The target is the bacterial iron-only hydrogenase system regulator.

Target sequence: MPLEKHVIFGVHITDRIHHVDPVQHLFTEFGCSIRTRLGLHEAQKDFCSPNGLIVLEMVGDDDTHKEFIDKLNAIEGVEAQQMVFDHP

Starting nanobody, numbered sequentially along the chain: QVQLQESGGGLVAAGGSLRLSCAASGNVSSILSMGWYRQAPGKERELVASIISGDITIYADSVKGRFTISRDNAKNTVYLAMASLKPEDTAVYYCAALARLPPDEYPNGGGQKTYWGQGTQVTVSS

Modelled complex:
């Protein structure tokens, strides 16, 4: 049986209208390390919440994943965390 | 297929300045971004500064206002101007480049890889 890691990023963006541009550039820069991107919004009275939550399924090597998450967390208003599932 | 060569490190007194350079060679057209990391003894490697797509600069909080990253695209070179240096800036400074891979070289299914230089020592004396 092949051993394979699954890496999931959770990315929360506060005030998406003012902080989204650097995040979009990072997603483009790391686009070949992203298999799946799922965008969510916070539930609000209206649909246009300024905050955003994005879930990413990652591929590629661990150094690139660390670089990506470190850059995301260096942007004001952005918090990124990862979950790693190792399969023996 | 990307080689990175750092230069400009050395010993400097607190409050002083240094300018690091990182020249890229090899398949430079595959480079997506370049930046600087550092590693102090006993610590993990940490982001210092990066120029990402759209010419946006990113800095670690600990260096904002003191360090400036810039690049010369004609020379495939990125620079780190370091001012108001502190003893806590003492570390090995590494250049990093994120680059595209050919489809048949994808690690773990990814089409990009991070390349690292050998590092240049910066020592700030009190």
């Amino acid at each position: 049986m092949p051993l394979e890691k699954h890496v999931i990023f959770g990315v929360h963006i506060t005030d998406r209208i003012h902080h989204v541009d650097p995040v979009q550039h990072l997603f483009t820069e790391f686009g070949c390390s992203i298999r799946t991107r799922l965008g969510l919004h916070e539930a609000q009275k209206d649909f246009c919440s300024p905050n955003g939550l994005i879930v990413l399924e990652m591929v590629g090597d661990d150094d690139t994943h660390k670089e990506f998450i470190d850059k995301l967390n260096a942007i004001e208003g952005v918090e990124a965390q990862q979950m790693v599932f190792d399969h023996p | 297929q990307v080689q990175l060569q750092e230069s400009g490190g050395g010993l400097v007194a607190a409050g002083g300045s240094l300018r690091l350079s990182c020249a890229a060679s090899g398949n430079v057209s595959s480079i997506l971004s370049m930046g600087w990391y550092r590693q102090a003894p006993g610590k993990e490697r940490e982001l210092v500064a990066s120029i990402i797509s759209g010419d946006i600069t990113i800095y670690a909080d600990s260096v904002k206002g003191r360090f400036t990253i810039s690049r010369d695209n004609a020379k495939n070179t990125v620079y780190l101007a370091m001012a108001s240096l502190k003893p806590e800036d003492t570390a090995v400074y590494y250049c990093a480049a994120l680059a595209r891979l050919p489809p048949d070289e994808y690690p773990n299914g990814g089409g990009q890889k991070t390349y690292w230089g050998q590092g240049t020592q910066v020592t700030v004396s009190s």

Every structure and binding outcome here came from computation, not measurement.

## Round 1

The binder changes were S50->L, Y59->R, L98->P and T114->V. S50 had hydrogen-bonded to target K71, L98 had rested against target E29 and F30, and T114 had hydrogen-bonded to target T64 and E67. The result was likely a far poorer binder than the running best, the starting design. No reliable pose emerged, possibly because two bonding hydroxyls were gone or proline strained CDR3.

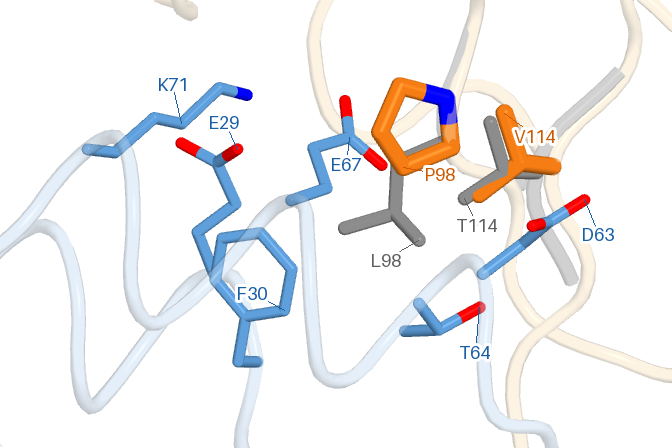
L98->P and T114->V overlaid on the earlier pose near target E29, F30, T64 and E67, with old side chains gray, new ones orange and target residues blue. These views use one predicted model apiece and draw its polar contacts as dashes; the text goes by what most predictions agree on, which may be fewer bonds.

## Round 2

Next came I52->L, G110->P and Q112->Y. Binder I52 had touched target L26 and E29, while Q112 had hydrogen-bonded to target E29 and S33. The changes were predicted to weaken binding greatly. The complex could not be modelled confidently; tyrosine may have been too bulky to replace an amide bonded to the target's backbone.

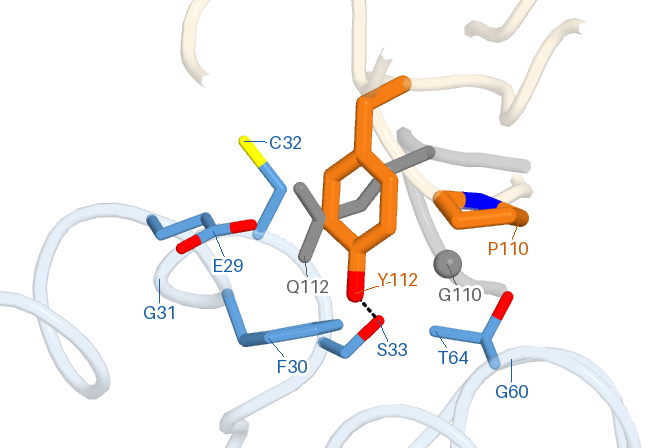
Q112->Y and G110->P beside target E29 through S33 and G60.

## Round 3

CDR3 received A96->L, G111->R, K113->D and T114->I. Binder G111 had paired backbone to backbone with target C32, K113 had grazed target D61, and T114 had bonded to target T64 and E67. The variant was modelled as a severely compromised binder. Its placement was uncertain, but an aspartate near this acidic patch could have been repelled.

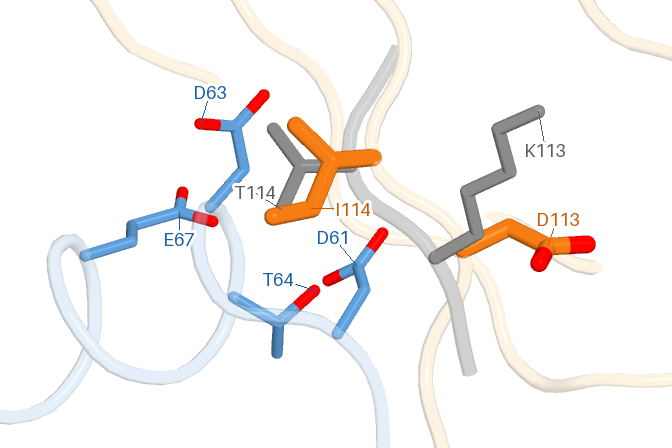
T114->I and K113->D overlaid on the earlier pose near target D61, D63, T64 and E67.

## Round 4

L32->K, I52->L and Q112->T altered three binder residues that had touched target E29, L32 only faintly. This was likely a much poorer binder than the running best. There was no dependable pose, though threonine was plausibly too short to reach glutamine's hydrogen-bond partners.

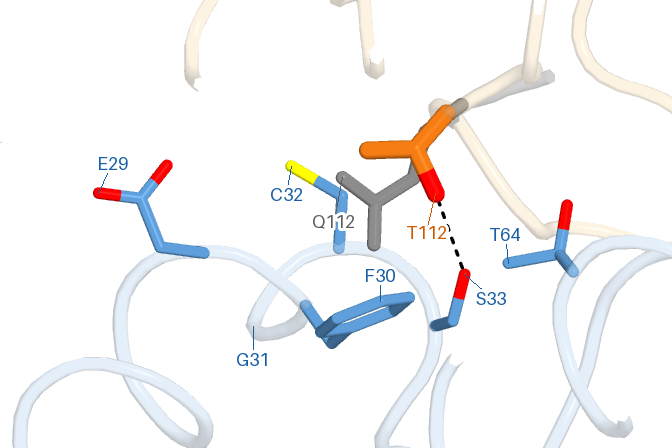
Q112->T beside target E29 through S33.

## Round 5

This round combined S53->R, P107->V and G110->P. Binder S53 had hydrogen-bonded to target H25, whereas the other two had made little or no contact. Predicted binding weakened sharply. R53 lay against target T28 and bonded through its backbone to target E29, and P110 met target V59 and G60. These gains apparently did not offset losing the H25 bonds and binder T114's backbone bond to target T64.

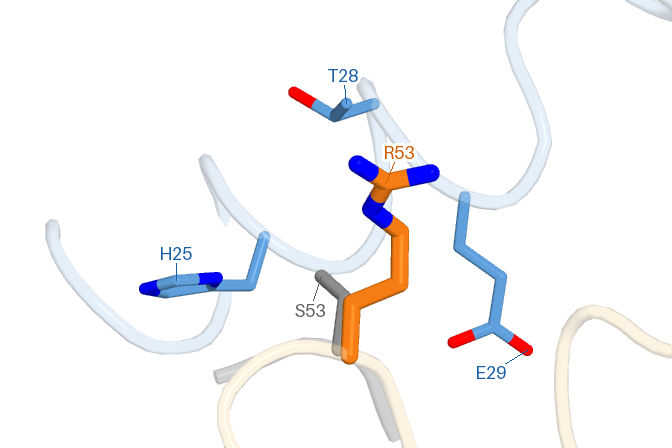
S53->R near target H25, T28 and E29.

## Round 6

L32->K, I52->L and Q112->T, all around target E29, were joined by I58->L, where isoleucine had touched target L26. The variant behaved in the prediction as a badly compromised binder. As in round 4, no pose was trustworthy, so the extra leucine offered no evident rescue.

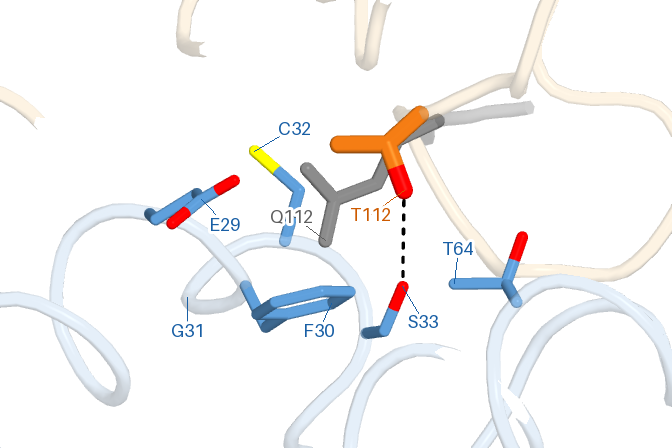
Q112->T near target E29, F30, C32 and S33.

## Round 7

The changes were I52->L, S53->I, N108->D and Q112->N. Binder I52 had touched target L26, and the other three had hydrogen-bonded to target H25, G60 and S33, respectively. They likely made a far poorer binder than the running best. No convincing complex emerged. Asparagine kept the amide at 112 but shortened its reach, which may have contributed.

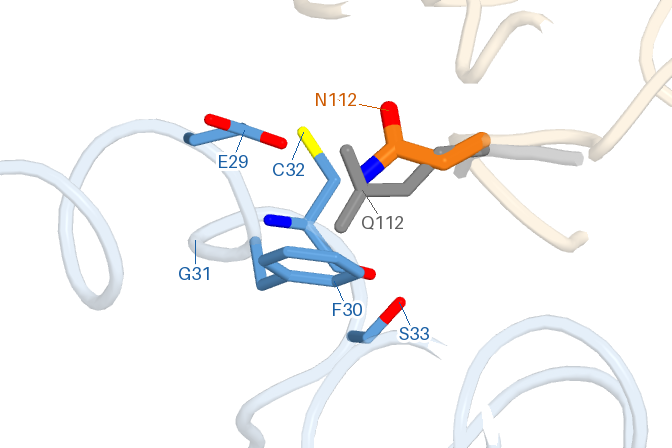
Q112->N overlaid on the earlier pose beside target E29 through S33.

## Round 8

S53->I came with Y59->F, G109->N and G110->D. Binder S53 had bonded to target H25, Y59 had brushed target A74, and both glycines had skimmed target V59 and G60. The set greatly weakened computed binding. Without a reliable pose the cause stayed unclear, though CDR3 may have needed its glycines' flexibility.

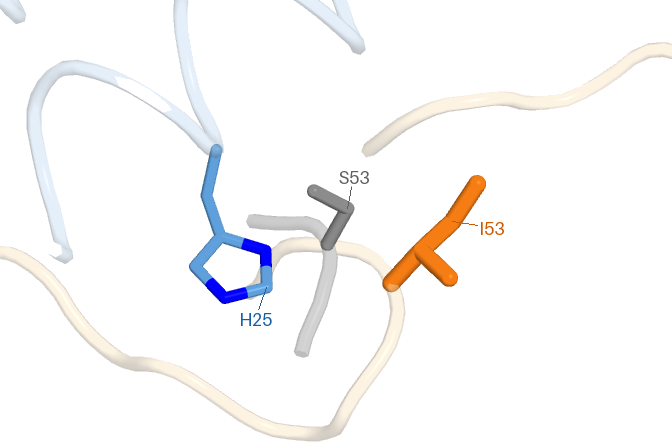
S53->I overlaid on the earlier pose beside target H25.

## Round 9

CDR3 took P107->I, N108->Q, G109->M and T114->I. Binder N108 had bonded to the backbone of target G60, and T114 to target T64 and E67. The variant was modelled as a heavily compromised binder. It could not be placed confidently; one possible factor was that isoleucine kept threonine's branching but lacked its hydroxyl.

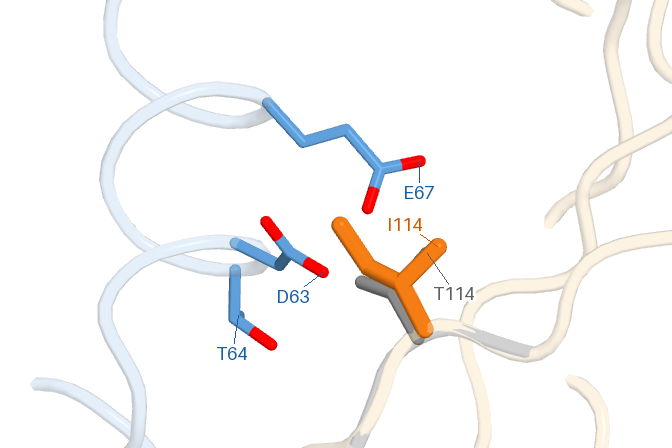
T114->I overlaid on the earlier pose near target D63, T64 and E67.

## Round 10

This round tried S50->N, I52->S, I56->T and G109->F. Binder S50 had bonded to target K71, and the two isoleucines had covered target P22, H25, L26 and E29. The result was likely a much poorer binder than the running best. No firm pose was found, and small polar residues may have stripped CDR2 of useful hydrophobic surface.

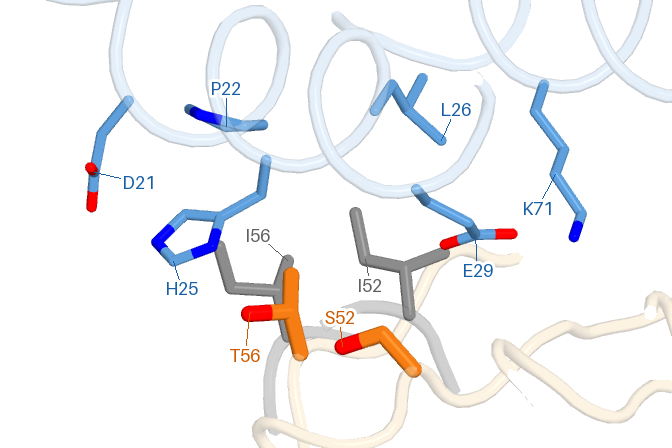
I52->S and I56->T overlaid on the earlier pose near target P22, H25, L26 and E29.

## Round 11

The changes were I56->Y, Y59->T and L98->R. Binder I56 had rested on target P22 and H25, Y59 had brushed target A74, and L98 had lain against target E29 and F30. Together the changes were predicted to strengthen binding, and all were carried forward.

Y56 kept the old contacts and added packing and a hydrogen bond with target D21, while T59 stayed peripheral. R98 preserved leucine's contacts and bonded to the backbone of target E29. Both longer side chains plausibly helped by adding a polar tip without giving up packing. Elsewhere, binder E44 gained a salt bridge to target K66, and binder S50 lost its bond to target K71.

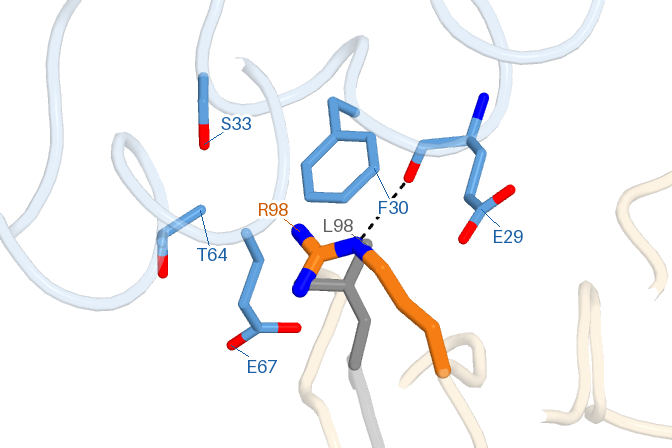
L98->R near target E29, F30 and E67.

## Round 12

Next came L32->F, S53->A, G54->M and Y56->F. Binder L32 had touched target E29, G54 had grazed target H25, and S53 and Y56 had hydrogen-bonded to target H25 and D21, respectively. The variant behaved in the prediction as an improved binder and became the running best.

F32 lay against target E29, A53 against target H25, and F56 across target D21, P22 and H25. M54 made no lasting contact. Since hydrogen bonds were given up, nonpolar packing may have suited this helix at least as well, although no single change could be credited.

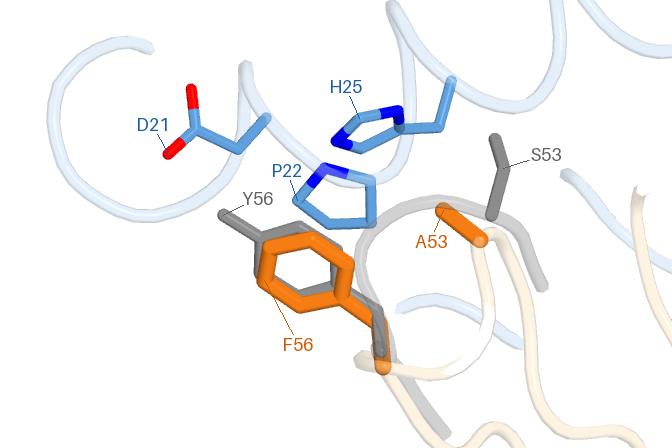
Y56->F and S53->A beside target D21, P22 and H25.

## Round 13

The binder received S33->D, I58->V and R98->T. Its S33 had bonded to target E29 and K71, I58 had by now settled against target K71, A74 and I75, and R98 had held target E29's backbone. This was likely a far poorer binder than the running best.

D33 formed a salt bridge with target K71 but sat close to the acidic target E29 and E67. V58 no longer packed against K71, and T98 bonded to target E67 and K71. Charge repulsion may have outweighed the gains, especially as binder Q112 also lost its bonds to the target backbone at T28 and E29.

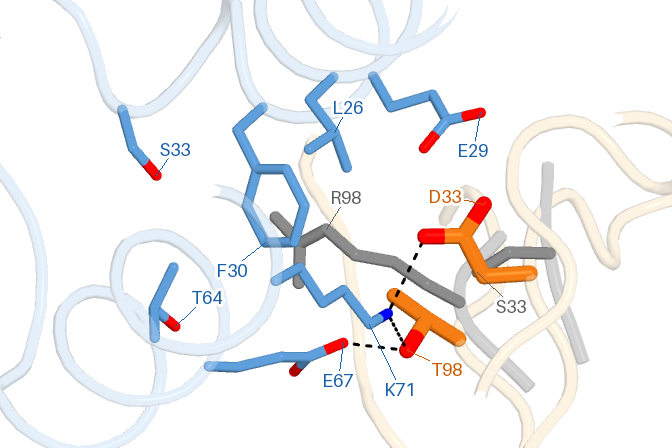
R98->T and S33->D among target E29, F30, E67 and K71.

## Round 14

This round combined F32->L, S33->W, A53->V and F56->Y. Binder F32 and S33 had contacted target E29, while A53 and F56 had shared target H25. The changes were predicted to weaken binding greatly. No credible pose emerged, perhaps because tryptophan could not fit where serine had bridged target E29 and K71.

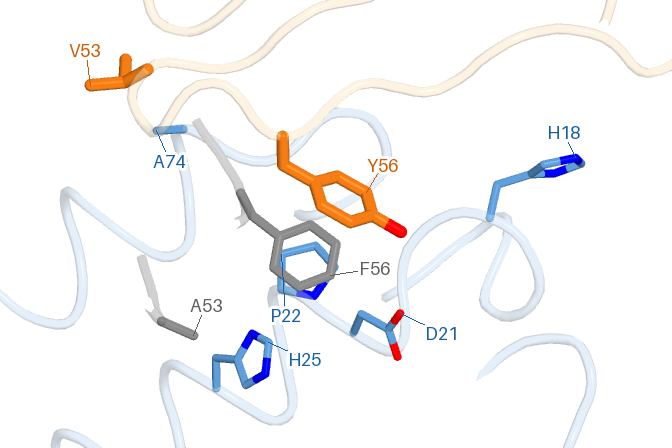
F56->Y and A53->V near target D21, P22 and H25.

## Round 15

The changes were F32->G, S50->G and R98->Y. Binder F32 and R98 had both leaned on target E29, and S50 had only grazed target K71. The variant was modelled as a severely compromised binder. Its contacts were uncertain, but glycines may have loosened the loops, and a rigid tyrosine may have missed arginine's backbone partner.

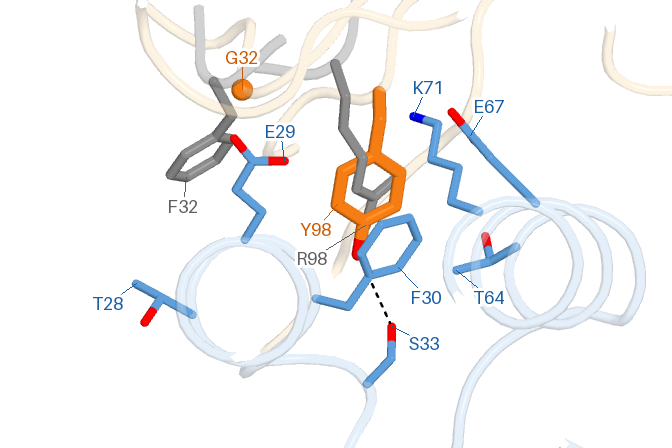
R98->Y and F32->G near target T28, E29 and F30.

## Round 16

A53->S and R98->L restored starting residues, alongside P107->T. Binder A53 had touched target H25, R98 had bonded to target E29, and P107 had lacked a steady partner. The result was likely a much poorer binder than the running best.

The pose shifted. L98 touched target E29 and F30 without the hydrogen bond, S53 made no lasting contact, and T107 bonded to target D61. Binder F32, S33 and I58 each lost a contact, suggesting that the replaced residues had helped position the wider interface.

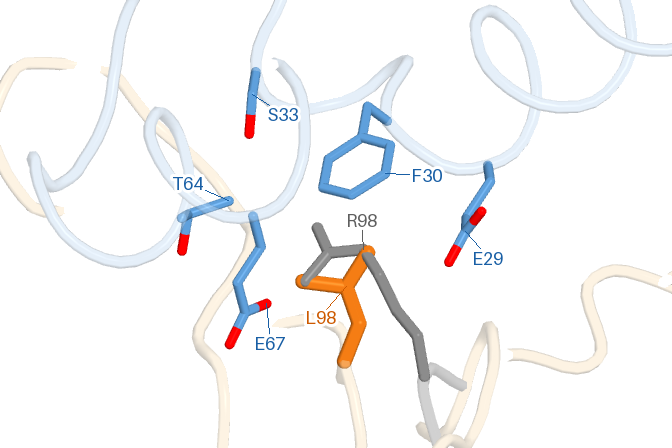
R98->L near target E29, F30 and E67.

## Round 17

The binder took S33->K, I52->V, F56->Y and R98->E. Its S33 and R98 had bonded to target E29, and I52 and F56 had covered target H25 and nearby residues. Computed binding weakened sharply. No pose was reliable, but K33 near target K71 and E98 near target E29 could each have brought like charges together.

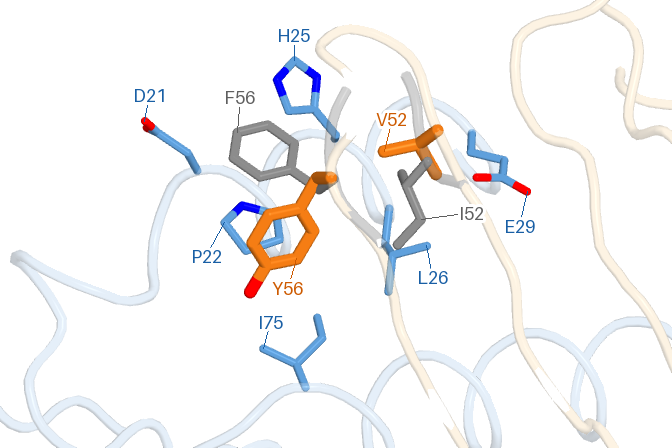
F56->Y and I52->V overlaid on the earlier pose near target D21, P22, H25 and L26.

## Round 18

F32->I, A53->I and F56->I came with Q112->H. Binder F32 had touched target E29, A53 and F56 had met target H25, and Q112 had bonded to the target backbone at T28, E29, G31 and C32. The variant behaved in the prediction as a badly compromised binder.

I32 and I56 kept their packing partners, but I53 and H112 only skimmed the target. Losing glutamine's hydrogen bonds was a plausible cause, and a new salt bridge from binder R98 to target E29 did not compensate.

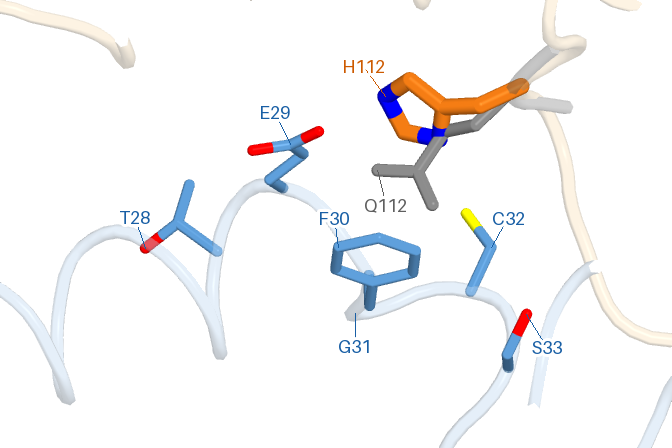
Q112->H beside target T28 through S33.

## Overall picture

The best predicted design came from round 12 and differed from the start by L32->F, S53->A, G54->M, I56->F, Y59->T and L98->R. Its interface was modelled with moderate confidence.

Final sequence: QVQLQESGGGLVAAGGSLRLSCAASGNVSSIFSMGWYRQAPGKERELVASIIAMDFTITADSVKGRFTISRDNAKNTVYLAMASLKPEDTAVYYCAARARLPPDEYPNGGGQKTYWGQGTQVTVSS

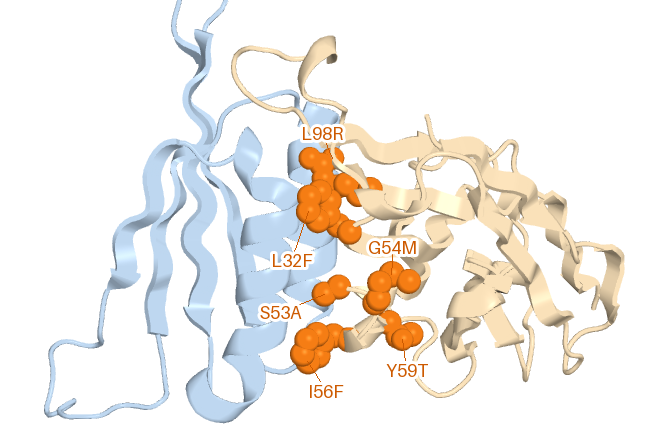
The final complex, with the target pale blue, the binder pale orange and side chains that differ from the start as orange spheres.

The predictions favored a nonpolar CDR2 face: an aromatic ring at binder position 56 over target D21, P22 and H25, a small residue at 53, and isoleucines at 52 and 58. Around target E29 and F30, they favored a hydrophobic residue at binder position 32, serine at 33, and arginine at 98 and glutamine at 112 to reach the target's backbone. Binder T114 supplied a hydrogen bond to target E67.

They disfavored variants with bulk or charge at binder position 33, larger residues at 53, nonpolar residues at 114, or replacements for R98, Q112 or the CDR3 glycines. Because changes always came in groups, each of these preferences remained an inference.